User: The target is gluconokinase.

Target sequence: MESNTTSENPRIVVMGVSGSGKTHIGQCLARKLSLQFFDADDFHSDDNVHKMSQGIPLTDSDRVQWLADLADLIHRTPGLVLACSALKPEYRNTLRNGNDNLVFIYLKGDFDTIMQRLSQREEHYFRGRQMLVSQFETLVEPTTDEAVEIDIQQSVEDVVNDCLKALKKCHGSRTTVGDEFENPTQAGQPTKSH

Starting minibinder: MSREELVRRVKERVRELMKKYNPEEDLESVLVVVEKKKNGSIVRVFVKFEDGEFWQVARMELPPDTTIDEVLEALEEYVKAFRKKLEAAR

This is the structural model for those sequences.
Amino acid sequence: MESNTTSENPRIVVMGVSGSGKTHIGQCLARKLSLQFFDADDFHSDDNVHKMSQGIPLTDSDRVQWLADLADLIHRTPGLVLACSALKPEYRNTLRNGNDNLVFIYLKGDFDTIMQRLSQREEHYFRGRQMLVSQFETLVEPTTDEAVEIDIQQSVEDVVNDCLKALKKCHGSRTTVGDEFENPTQAGQPTKSH
Amino acid sequence: MSREELVRRVKERVRELMKKYNPEEDLESVLVVVEKKKNGSIVRVFVKFEDGEFWQVARMELPPDTTIDEVLEALEEYVKAFRKKLEAAR
Repeated sequence: MESNTTSENPRIVVMGVSGSGKTHIGQCLARKLSLQFFDADDFHSDDNVHKMSQGIPLTDSDRVQWLADLADLIHRTPGLVLACSALKPEYRNTLRNGNDNLVFIYLKGDFDTIMQRLSQREEHYFRGRQMLVSQFETLVEPTTDEAVEIDIQQSVEDVVNDCLKALKKCHGSRTTVGDEFENPTQAGQPTKSH
Repeated sequence: MSREELVRRVKERVRELMKKYNPEEDLESVLVVVEKKKNGSIVRVFVKFEDGEFWQVARMELPPDTTIDEVLEALEEYVKAFRKKLEAAR
């Protein structure tokens, strides 16, 4: 009887374009699952942060070390939720390397829905729109075998509940959390650690 | 039709058409977004100028069996109409 009864906490990547809600949904999900939350953007090198602050798109070579560091984080952390755009299959494959049980949740919104969210914000309309357009151009949507697709055109609560339902089916492992989240006031605090 | 091939061909054609119809504009980049829908696709084309201006040139709703050549052929009228849009804004 090989399989000891040891079950690991899930390792989850919440992916999608900017404005899809990766961070907020990921924080809510991590809180409901009692897992640590990480935002992949916090792991960029200073050089990458500088490029992005100037509106310069990162190249694949700019991402090599960043993705390696994230894969290491996933490997050494016993259960987590990681918000990461993960727009290309190559990026997702790098994150899976050494992490066989990694689950991707793809927060899917159509272009107009996400563009509308961005335009309500503030800053220069053209700059924000260019980055989002570039991310949609870059995105190679995962297949249903690769990721669980969740439609974001619904409330945060409904998105989180859909994520929880999908995790029960997809992973097959148990979670200690089963309750539906009725209101979103329990947003987790990602601030600890380090 | 491969999404990557469509994007590549559309970018090339738009650059060509922008030179033809908007030669005084300094084009920095062309971006192409393809969204699959249940009944075809939506293709959006954007241009960025060197001065930072960012414009949608085209939004095309394509039936499922639309060929790349049909998309490329349609782009010329969108770029011509875009020229008029630029003139009105300037």

Model: All structures and binding effects here are computed predictions, not experimental findings.

User: Binder L6, in helix 1, has no steady target contact. Rate L6Y as positive, negative or null for affinity.

Model: Strongly negative, by prediction. The design has no reliable bound pose, and the contacts don't explain why.

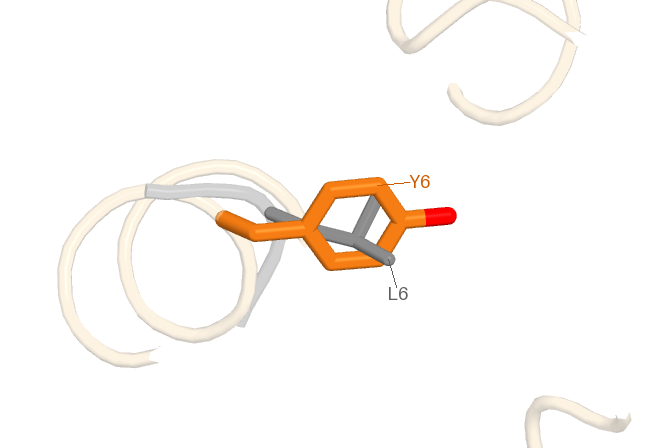
L6Y, with the old side chain gray and the new one orange; target residues, otherwise blue, are too distant to appear. The close-ups each come from a single predicted structure, whose polar contacts are dashed; the text goes by what most predictions agree on, which may be fewer bonds.

User: Binder R44, in strand 2, rests on target F111 and forms a salt bridge with target D112. Is R44F a gain or a loss for binding?

Model: A large predicted loss, with no dependable placement on the target. Phenylalanine can offer packing, but it cannot pair with an aspartate's negative charge, which may be the problem.

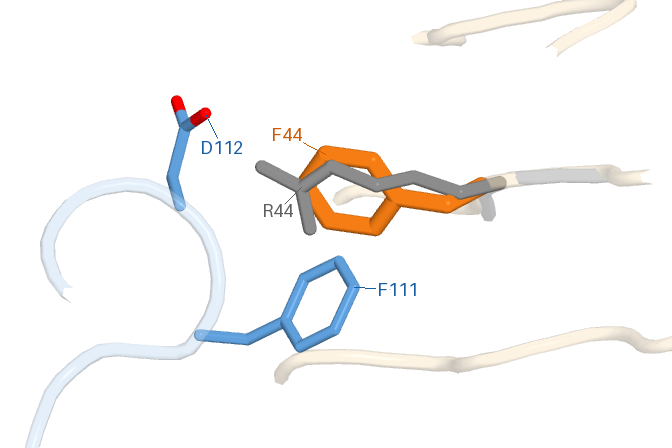
R44F beside target F111 and D112.

User: Binder S29, in strand 1, makes no lasting target contact. State whether S29E is favourable or unfavourable.

Model: Favourable, as modelled, so this design becomes the current lead. The glutamate makes no steady contact here either, leaving the gain unexplained.

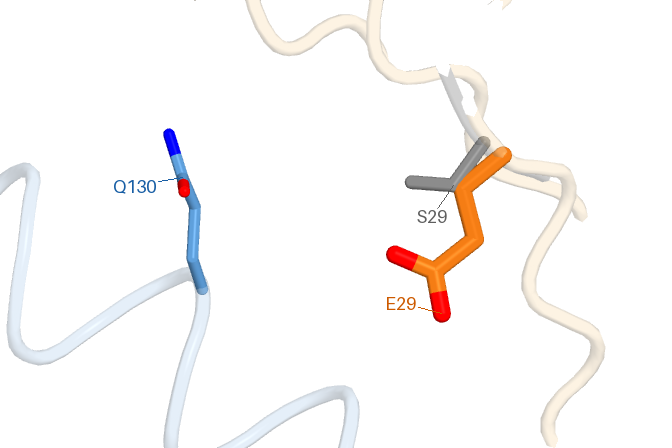
S29E near target Q130.

User: Binder K11, in helix 1, forms a salt bridge with target E137. Binder V33, in strand 1, nestles against target F111, F136 and E137. How do K11N and V33R rate together?

Model: Very negative in the prediction, and no clear pose emerges. Asparagine gives up the charge pairing, while arginine puts a long, charged side chain against an aromatic patch. Either swap could be responsible.

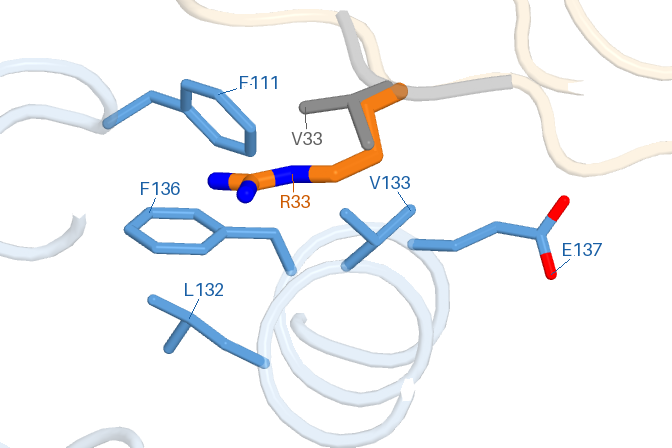
V33R overlaid on the earlier pose, with target F111, V133, F136 and E137.

User: In strand 3, binder F54 lies against target R129, Q130 and V133, with a backbone hydrogen bond to R129, which binder Q56 only grazes. Binder L72, in helix 2, has no steady target contact. Are F54I, Q56E and L72I together a gain or a loss?

Model: A predicted loss. I54 still meets target R129 and V133 but loses Q130 and the hydrogen bond. E56 and I72 behave much like their predecessors, and binder V33 slips off target E137. Losing the broad ring is a plausible cause, though this design doesn't isolate it.

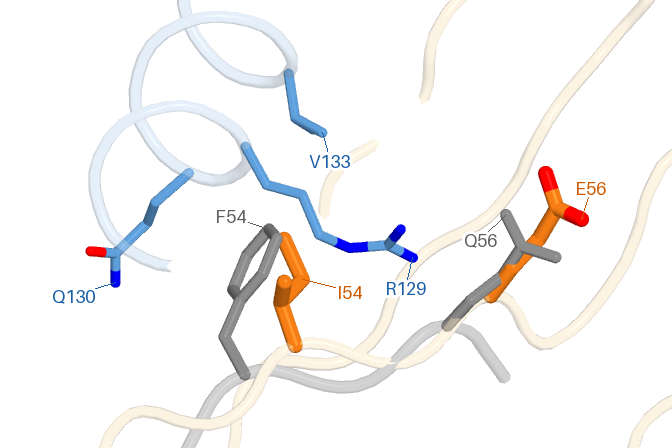
F54I and Q56E with target R129, Q130 and V133.

User: Neither binder L6 in helix 1 nor binder D51 in a loop holds a target contact. State whether L6Y with D51N is favourable or unfavourable.

Model: Favourable, by prediction, and both swaps join S29E in the current lead. Neither new residue steadily touches the target, and binder R3 loses a hydrogen bond to the backbone of target L139, so the contacts offer no explanation. L6Y fared badly without S29E and D51N, which suggests its effect depends on the surrounding sequence.

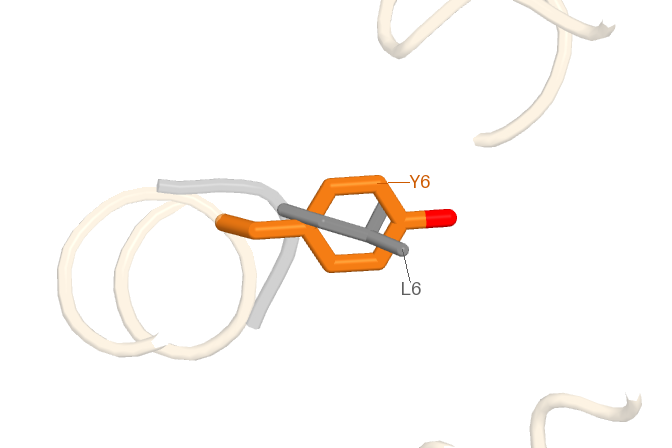
L6Y, with no target residue near enough to draw.

User: In strand 2, binder R44 engages target F111 and D112, and binder F46 covers target F111 and V133. Binder F54 spans target R129, Q130 and V133. Rate R44P, F46A and F54Q together.

Model: Strongly negative, as computed, with no trustworthy pose. Proline tends to disrupt strands and cannot make the salt bridge, while the other swaps strip away aromatic surface. Their effects can't be separated.

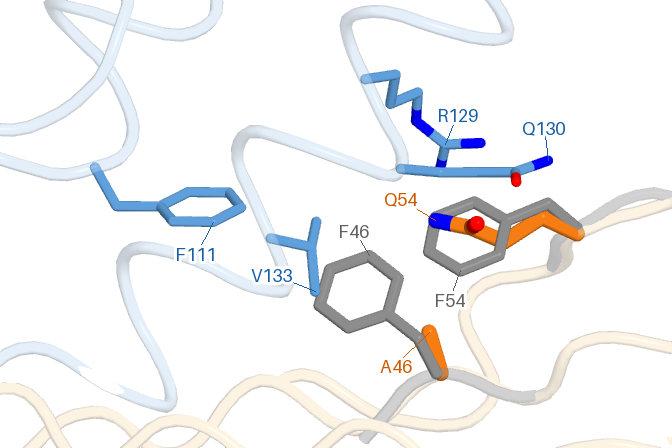
F54Q and F46A overlaid on the earlier pose, with target F111, R129, Q130 and V133.

User: Binder V7, in helix 1, brushes target E137, and binder K37, in a loop, forms a salt bridge with target D110. Is V7D with K37Q a gain or a loss?

Model: A large modelled loss. D7 sets a negative charge beside target E137, and Q37 makes no steady contact. Both repulsion and the missing salt bridge may contribute.

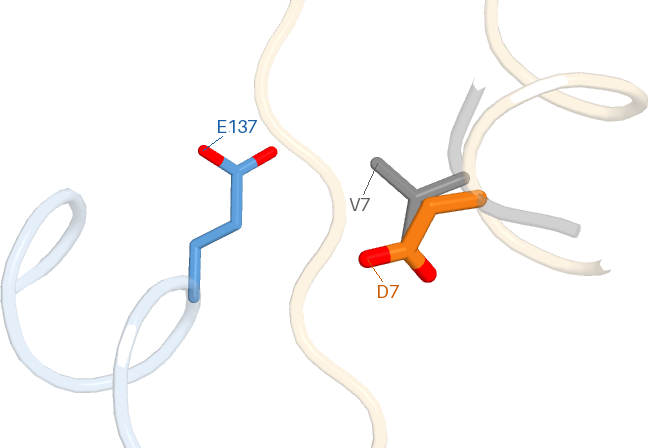
V7D beside target E137.

User: Binder E35, in strand 1, touches target F111 and the similarly charged D110, and hydrogen-bonds to the F111 backbone. Binder R44 meets target F111 and D112. State whether E35M with R44L is favourable or unfavourable.

Model: Highly unfavourable in the model, which cannot place the binder reliably. These hydrophobic side chains can supply neither the hydrogen bond nor the salt bridge, and that probably outweighs any relief from repulsion.

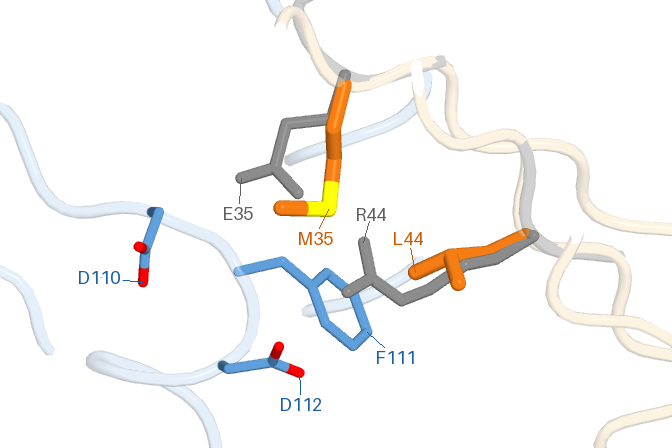
E35M and R44L overlaid on the earlier pose, with target D110, F111 and D112.

User: Binder F54 sits against target R129, Q130 and V133. Rate F54Y on its own.

Model: Strongly negative for predicted affinity. Y54 keeps target Q130 and V133 but loses both the packing and the backbone hydrogen bond with R129. The added hydroxyl may force the ring to shift, so being aromatic is apparently not enough.

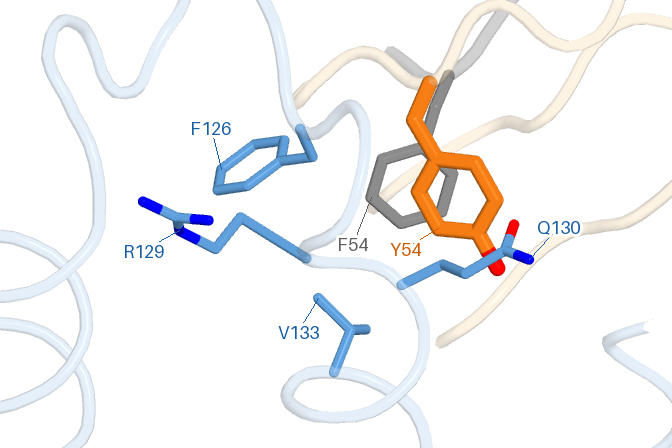
F54Y among target F126, R129, Q130 and V133.

User: Binder F46 presses on target F111 and V133, while binder Q56 skims target R129. Is F46M with Q56G a gain or a loss?

Model: A large loss is expected, and the pose is uncertain. Methionine lacks the flat ring, and glycine may loosen strand 3. Either could account for it.

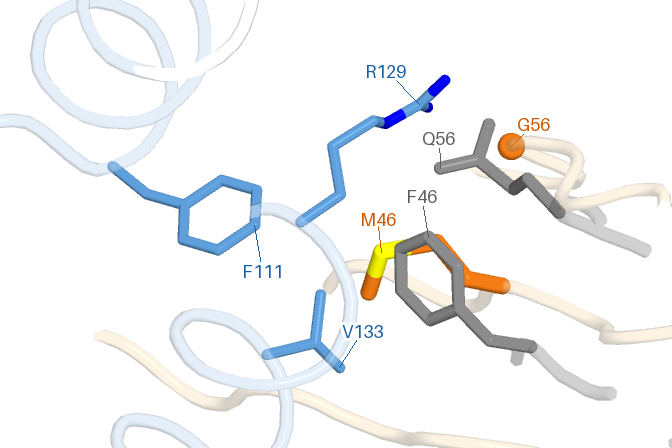
F46M and Q56G with target F111, R129 and V133.

User: Return to binder F54, lying across target R129, Q130 and V133. State whether F54E is favourable or unfavourable.

Model: Very unfavourable, as predicted, with no convincing pose. Glutamate could in principle pair with target R129, but this site seems to need the ring's nonpolar surface more than an opposite charge.

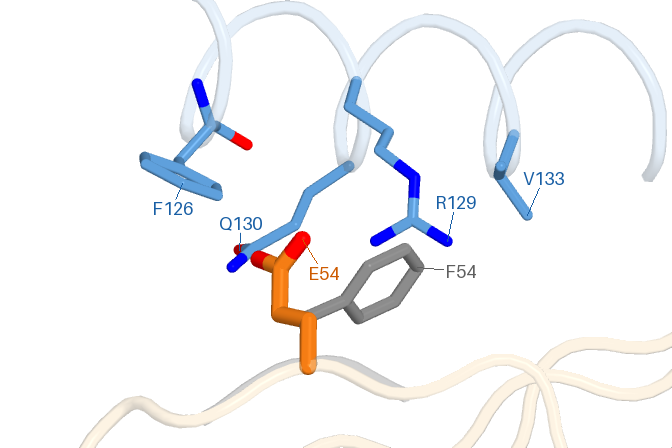
F54E overlaid on the earlier pose, with target F126, R129, Q130 and V133.

User: Binder R44 and F46 share target F111, the former also pairing with target D112 and the latter touching target V133. Rate R44K with F46M.

Model: Strongly negative in the model, with no settled pose despite retaining charge and hydrophobicity. Shape may matter, since both swaps replace a flat group with a flexible chain. F46M also appears in another poor design, so lysine can't be singled out.

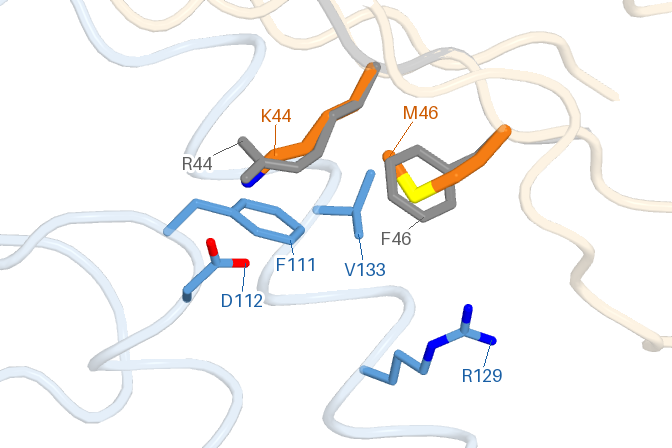
F46M and R44K overlaid on the earlier pose, with target F111, D112, R129 and V133.

User: Binder R3, in helix 1, hydrogen-bonds to the backbone of target E137. Binder N22, in a loop, has no steady contact, and binder K48, in strand 2, leans on target Q130. Are R3K, N22Y and K48A together a gain or a loss?

Model: A predicted gain, and all three enter the current lead. K3 hydrogen-bonds to the backbone of target F136, E137 and L139. Y22 makes no lasting contact, and A48 only grazes target Q130.

Elsewhere, binder E4 gains a salt bridge with target K88, binder V7 settles against target E137, and binder E29 hydrogen-bonds to target Q130. Binder E35 stops packing against target D110, and binder R59 loses a salt bridge with target D112. Lysine may suit the carbonyls at the end of the target helix, and alanine may leave room for E29, but no swap can take sole credit.

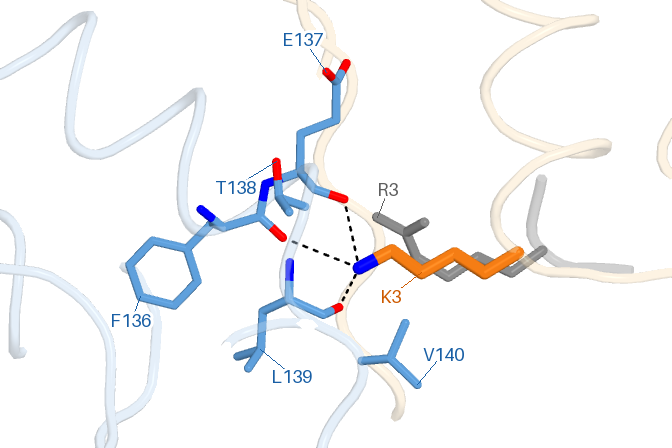
R3K with target F136, E137, T138, L139 and V140.

User: Binder F54 still contacts target R129, Q130 and V133. State whether F54L is favourable or unfavourable.

Model: Unfavourable, by prediction. L54 keeps only its packing against target R129, and binder E29 loses its hydrogen bond to target Q130. Leucine is hydrophobic but probably too small to span the site.

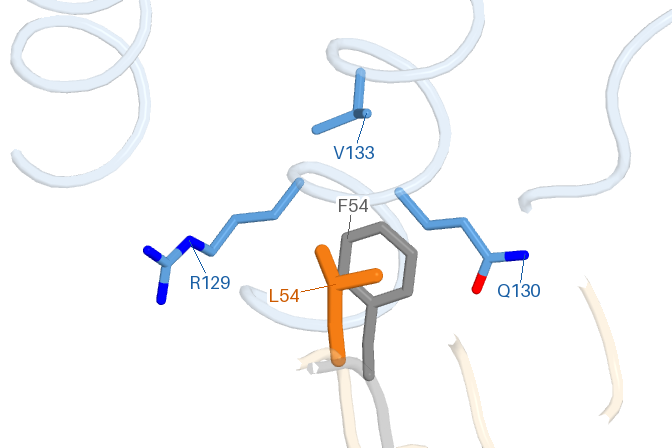
F54L with target R129, Q130 and V133.

User: Which design ranks highest overall?

Model: The current lead, carrying R3K, L6Y, N22Y, S29E, K48A and D51N. It is predicted to bind far better than the start, and its interface is modelled with confidence.

Its sequence: MSKEEYVRRVKERVRELMKKYYPEEDLEEVLVVVEKKKNGSIVRVFVAFENGEFWQVARMELPPDTTIDEVLEALEEYVKAFRKKLEAAR

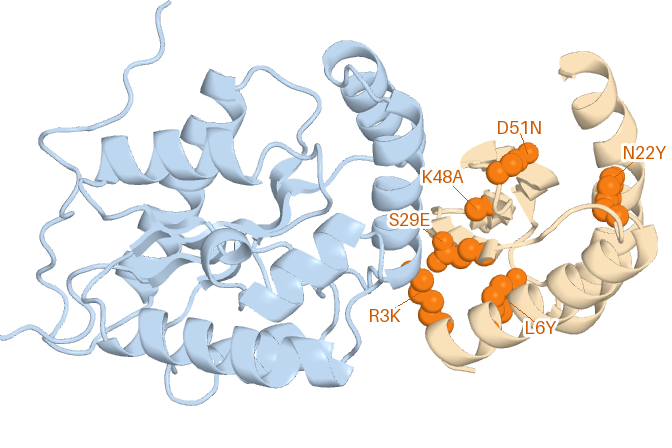
The whole complex, with the target pale blue, the binder pale orange and side chains that differ from the start as orange spheres.

User: What does this target want from a binder?

Model: The predictions favour a hydrophobic sheet face, with binder L31, V33 and F46 covering the patch around target F111, V133 and F136. At binder position 54 they prefer phenylalanine, reaching across target R129, Q130 and V133, over leucine, tyrosine or glutamate.

Polar contacts surround that core. Binder R44, K11 and E4 pair with target D112, E137 and K88, respectively. Binder K3 and E35 hydrogen-bond to the target backbone, binder E29 to target Q130, and the backbone of binder V32 to target E137.

The predictions argue against replacing binder F54 or making position 44 hydrophobic. Less directly, the combined swaps warn against an acid at binder position 7, a bulky charge at 33, losing the ring at 46, and proline or glycine in the strands.